# Fitting a helical minibinder to a PIN-family protein

How can a binder cover greasy side chains while satisfying the polar and charged groups between them? That is the problem at this largely helical site on a putative toxin-antitoxin system toxin component of the PIN family, from Bacteroidota.

Target sequence: MKNKFFVFDTNTLISASIAYTSNPKKAVDKARRVGKLLFSNETLNELSLVLMRRKFDKYISLEDRLVYLQRVEKEATIRVTTSNFTDCRDVKDNIFLNLAFDWNAECIISGDTDLLILNPFKEIPIITPTQFLEQYS

Starting binder, 76 residues: NREYKRKQIKILREILDLFLERRAAVLAKYKSSNDDDDDDDDDDDDDDDDEVARFLRLFEIIYNILKRRLERLQAQ

All structures and outcomes here come from a structural model, so they are plausible predictions that no experiment has verified. Each candidate makes one swap in the binder and is compared with the parent sequence, the best design up to that point.

## 1. What does isoleucine 15 to phenylalanine do?

The candidate ranks lower. Ile15, on the binder's first helix, rests against the target's Asn45, Ser48 and Leu49. With phenylalanine, the model cannot place the binder reliably, perhaps because the ring is too bulky for this spot.

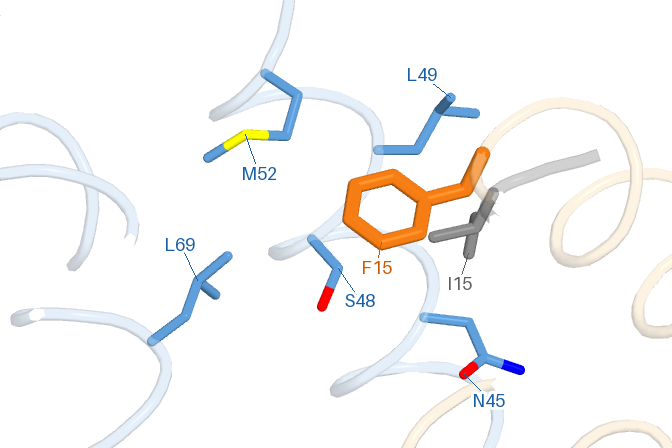
Isoleucine 15 to phenylalanine, with the old side chain gray, the new one orange and target residues, including Asn45, Ser48 and Leu49, blue. Dashes in these pictures mark polar contacts in a single prediction; a bond that most other predictions lack is treated as absent in the text.

## 2. How does leucine 58 to methionine fare?

The swap is predicted to be harmless, and the parent sequence stays. On the second helix, Leu58 touches the target's Glu63, Leu66, Val67 and Gln70. Methionine keeps only Leu66 and Val67, suggesting that these nonpolar contacts matter most here.

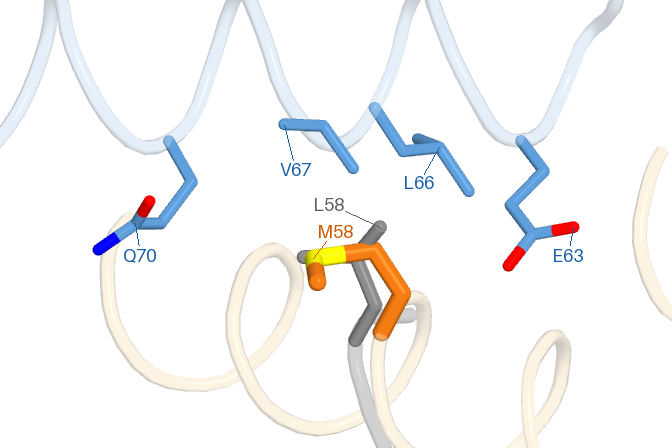
Leucine 58 to methionine beside target Glu63, Leu66, Val67 and Gln70.

## 3. What follows from isoleucine 11 to alanine?

Predicted affinity increases, and this candidate becomes the parent sequence. Ile11 lies against the target's Asn45, which alanine hardly reaches. Elsewhere, the binder's Tyr4, Gln8 and Phe19 gain contacts with target Val80, Asn41 and Leu69, respectively. Removing bulk may let the first helix settle more closely.

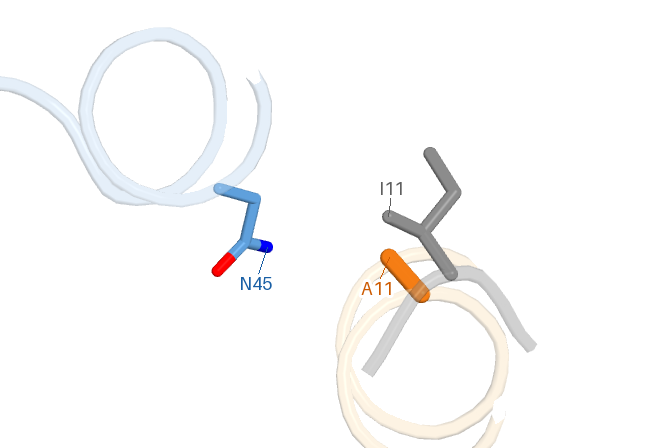
Isoleucine 11 to alanine beside target Asn45.

## 4. What about isoleucine 62 to tyrosine?

The candidate is predicted to bind better, so Tyr62 is carried forward. Tyrosine keeps isoleucine's packing against the target's Leu66, Leu69 and Gln70, reaches Glu73 and hydrogen-bonds to Ser48. A ring with a polar tip seems to suit this mixed surface, despite losses elsewhere, including the salt bridge from binder Arg54 to target Glu63.

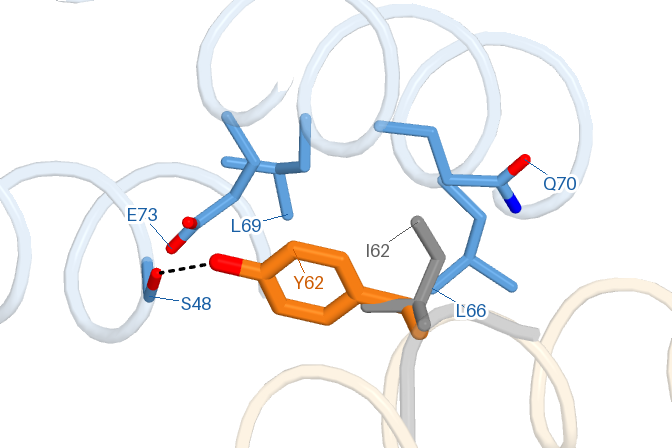
Isoleucine 62 to tyrosine among target Ser48, Leu66, Leu69, Gln70 and Glu73.

## 5. How does phenylalanine 59 to tyrosine compare?

Predicted affinity decreases. Either ring only grazes the target's Leu66, so the contacts do not explain the loss.

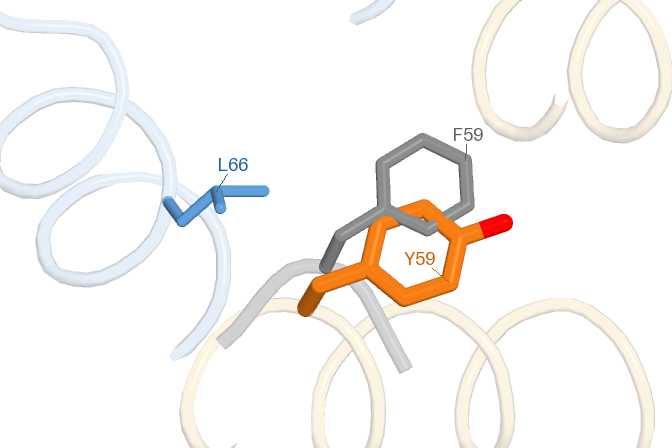
Phenylalanine 59 to tyrosine near target Leu66.

## 6. What does glutamine 8 to asparagine change?

The swap is predicted to be helpful and joins the parent sequence. Like glutamine, asparagine touches the target's Asn41 and hydrogen-bonds to Glu42, but it also packs against Glu42. Binder Arg69 gains a hydrogen bond to target Asn41. The shorter amide apparently fits this polar patch more snugly.

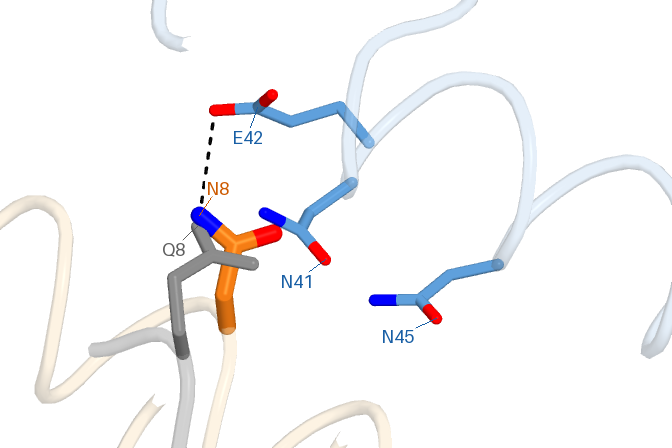
Glutamine 8 to asparagine beside target Asn41, Glu42 and Asn45.

## 7. What comes of alanine 25 to glutamate?

The ranking is essentially unchanged, and Ala25 stays. Alanine scarcely meets the target's Arg54, whereas the new Glu25 and the binder's Glu21 both form salt bridges to it. Such pairs may earn little because the charges are already well served by water.

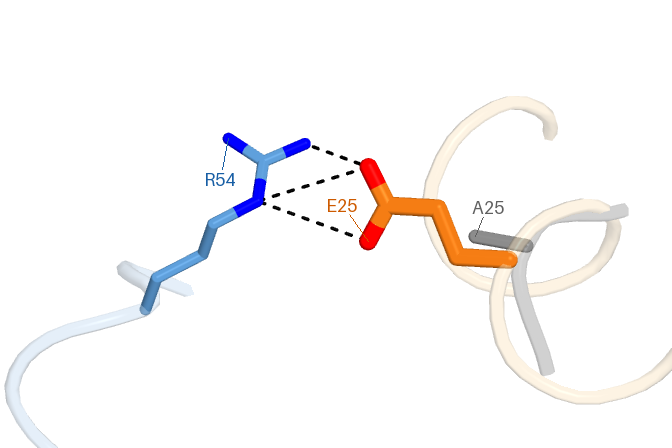
Alanine 25 to glutamate near target Arg54.

## 8. How does phenylalanine 59 to asparagine fare?

The candidate ranks far lower. Both residues only brush the target's Leu66, and the loss of binder Ile65's contact with target Gln70 is a thin explanation. Since tyrosine also ranks lower, a fully nonpolar side chain here may support the binder's own fold.

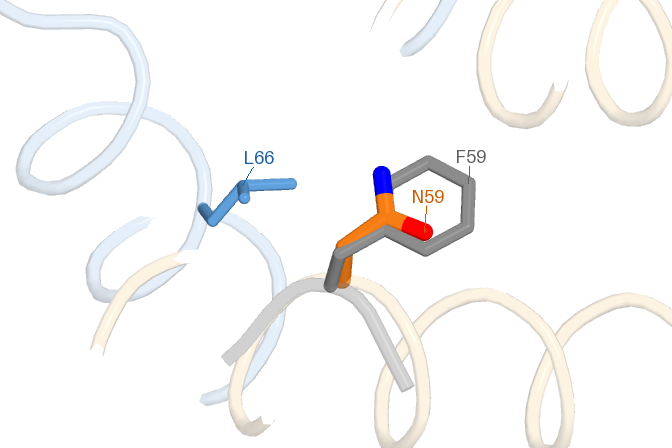
Phenylalanine 59 to asparagine near target Leu66.

## 9. What does isoleucine 61 to threonine do?

It is predicted to be tolerated, without displacing the parent sequence. Both side chains lean on the target's Gln70, a polar neighbor that seems to accept a smaller, more polar partner.

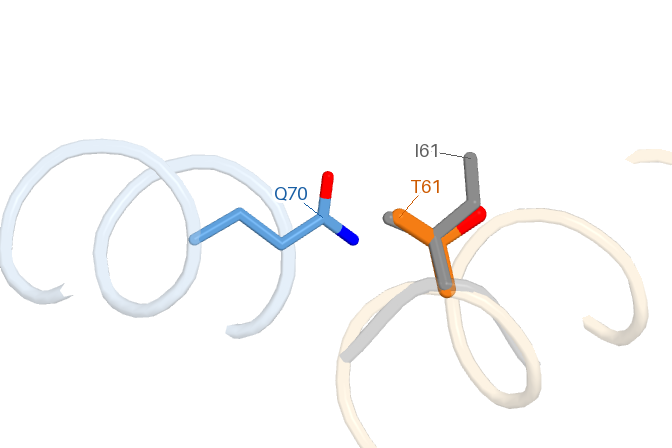
Isoleucine 61 to threonine beside target Gln70.

## 10. What about isoleucine 65 to methionine?

This swap is predicted to be advantageous and is kept. Isoleucine contacts the target's Gln70 and Glu73, and methionine extends to Lys74 as well. Binder Arg69 also gains packing against target Glu73. A long, flexible side chain can plausibly lie along the carbon stems of these polar residues.

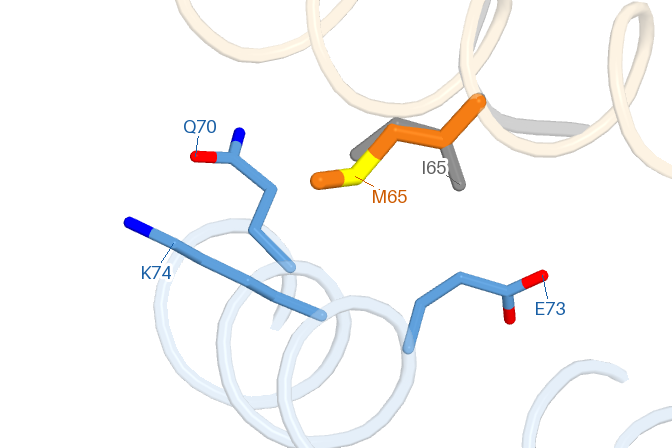
Isoleucine 65 to methionine beside target Gln70, Glu73 and Lys74.

## 11. What follows from methionine 65 to valine?

The candidate is predicted to bind worse. Valine keeps the target's Glu73 but loses Gln70 and Lys74, and binder Arg69 gives up its packing against Glu73. Valine probably lacks the reach, and its side chain cannot compensate with a hydrogen bond.

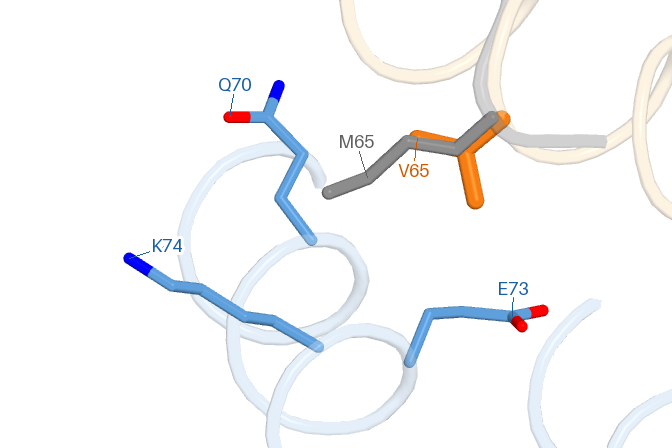
Methionine 65 to valine beside target Gln70, Glu73 and Lys74.

## 12. How does leucine 58 to tryptophan compare?

It ranks about level, so Leu58 remains. Tryptophan keeps the contacts with the target's Glu63, Leu66 and Val67, and packs against Gln70 in place of a backbone hydrogen bond to it. Together with the methionine result, this suggests a roomy position that accepts varied hydrophobic shapes.

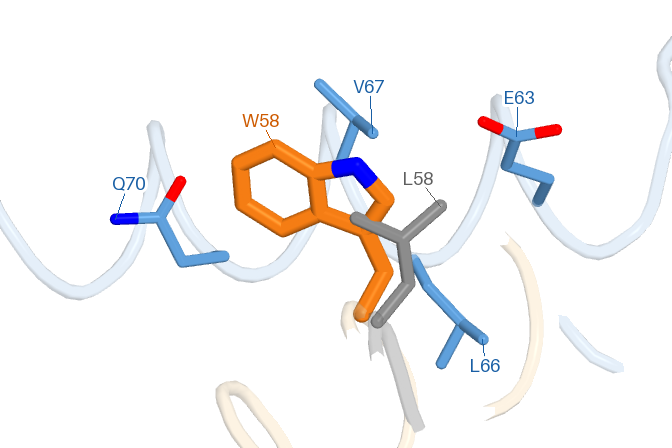
Leucine 58 to tryptophan beside target Glu63, Leu66, Val67 and Gln70.

## 13. What does phenylalanine 19 to lysine change?

Predicted affinity decreases sharply. Phe19 sits against the target's Met52, and with lysine no dependable binding arrangement emerges. The likely cost is trading a greasy ring for a charge in nonpolar surroundings.

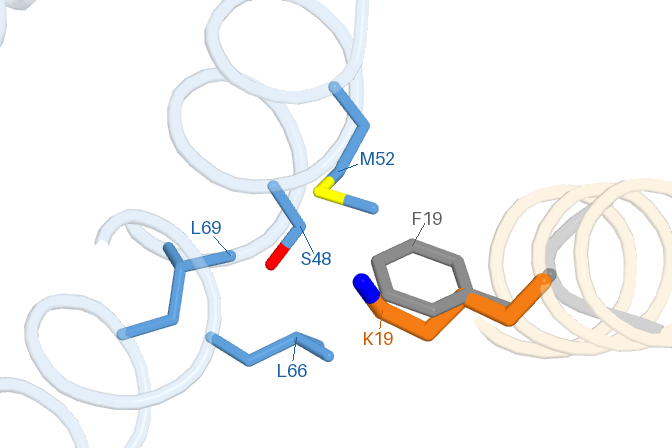
Phenylalanine 19 to lysine, laid onto the earlier design's pose, near target Met52, Leu66 and Leu69.

## 14. What comes of asparagine 8 to aspartate?

The swap is predicted to be very damaging. Aspartate hydrogen-bonds to the target's Asn41, but loses asparagine's bond to Glu42 and puts a negative charge beside that acid. Binder Tyr4 also lets go of target Asn41 and Val80, bonding to Asn84 instead. With the shape nearly unchanged, repulsion is the probable cause.

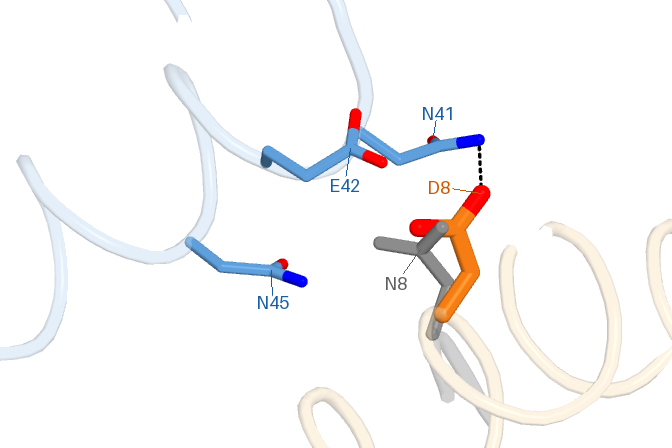
Asparagine 8 to aspartate beside target Asn41, Glu42 and Asn45.

## 15. How does isoleucine 15 to threonine fare?

This candidate is predicted to bind much worse. Threonine still touches the target's Leu49 and exchanges packing on Asn45 for a hydrogen bond. Farther away, binder Met65 loses target Gln70 and Lys74. Given the phenylalanine result, position 15 seems to need both moderate size and nonpolar character.

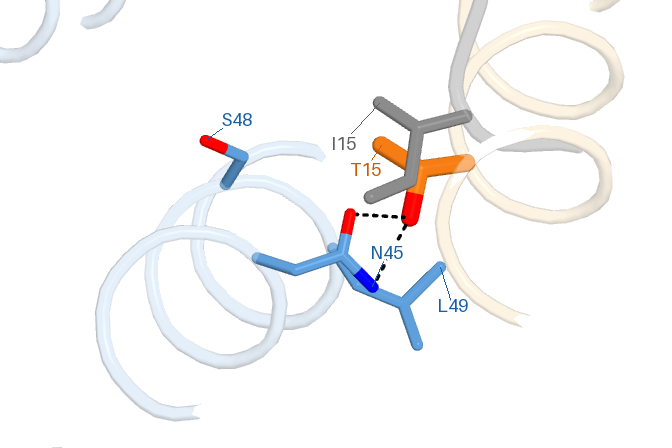
Isoleucine 15 to threonine beside target Asn45, Ser48 and Leu49.

## 16. What about leucine 12 to asparagine?

It ranks much lower. Leu12 makes only glancing contact with the target's Asn45, yet the variant has no convincing placement on the target. Direct contacts do not account for this; leucine may stabilize the binder itself, as asparagine is more polar and a poorer helix former.

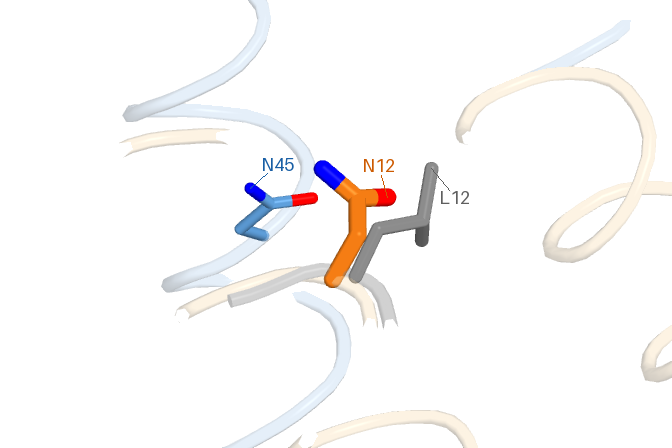
Leucine 12 to asparagine near target Asn45.

## 17. What does arginine 69 to glutamine do?

The swap is predicted to be severely harmful. Arg69 hydrogen-bonds to the target's Asn41 and Asn45, lies against Leu44 and Glu73, and forms a salt bridge with Glu73. With glutamine, the binder's position becomes uncertain. A shorter, neutral side chain presumably cannot hold this network together.

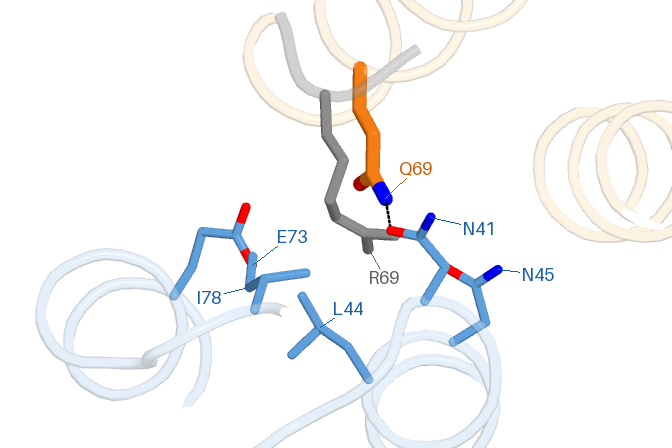
Arginine 69 to glutamine among target Asn41, Leu44, Asn45 and Glu73.

## 18. How does methionine 65 to threonine compare?

The predicted effect is neutral, and Met65 stays. Threonine loses the target's Lys74 but keeps Gln70 and Glu73, adding a hydrogen bond to Gln70. That bond may offset its short reach, which would explain why it holds level where the similarly sized valine does not.

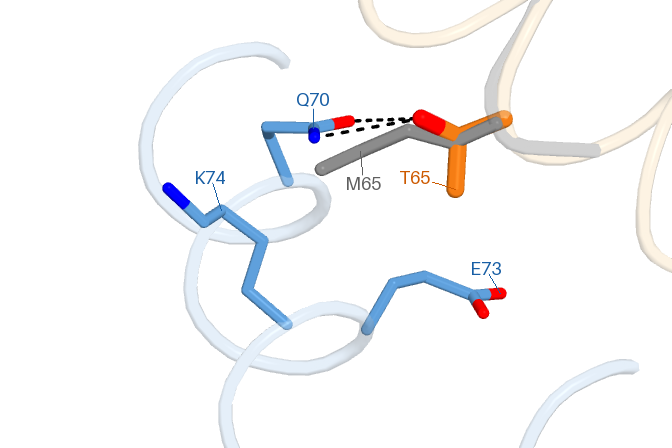
Methionine 65 to threonine beside target Gln70, Glu73 and Lys74.

## 19. What follows from leucine 73 to glutamine?

Predicted affinity decreases. The binder's Leu73 rests on the target's Asn41, which glutamine only skims. Binder Tyr4 also shifts from target Asn41, Glu42 and Val80 to Ser83 and Asn84. Leucine may help hold this end of the interface in place.

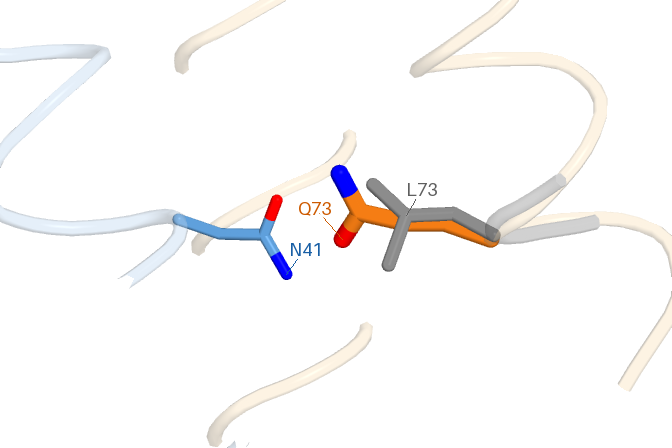
Leucine 73 to glutamine near target Asn41.

## What does this target want from a binder?

The best design is candidate 10, which combines Asn8, Ala11, Tyr62 and Met65. It ranks far above the start, and its interface is predicted with confidence.

Final sequence: NREYKRKNIKALREILDLFLERRAAVLAKYKSSNDDDDDDDDDDDDDDDDEVARFLRLFEIYYNMLKRRLERLQAQ

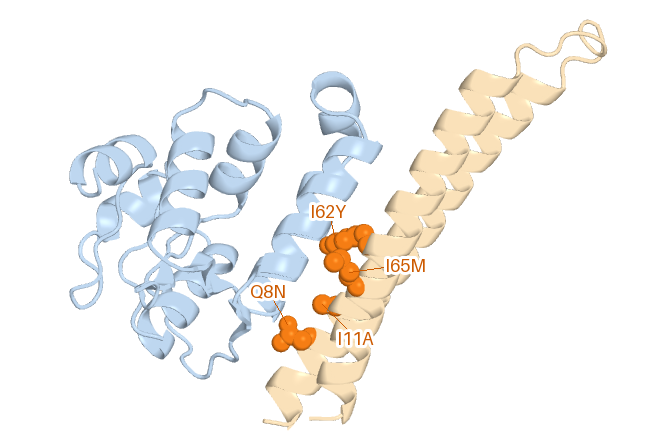
The final complex, with the target pale blue, the binder pale orange and side chains that differ from the start as orange spheres.

On the binder's first helix, the predictions favor a short, neutral amide at 8 beside target Glu42, a small residue at 11, isoleucine at 15 against target Asn45 and Leu49, and phenylalanine at 19 against target Met52. On the second, they favor tyrosine at 62 reaching target Ser48, methionine or threonine at 65 along target Gln70 and Glu73, and leucine at 73. Binder Arg69 appears central, linking target Asn41, Asn45 and Glu73.

Binder positions 25, 58 and 61 accept the alternatives tried, with no predicted gain. Binder Tyr4, Arg22 and Phe55 also make contacts, but their importance is untested.

The predictions argue against an acid at binder position 8, a bulky ring or polar group at 15, lysine at 19, valine at 65 and glutamine at 69 or 73. They also favor keeping the binder's Leu12 and Phe59 nonpolar, even though both hardly meet the target.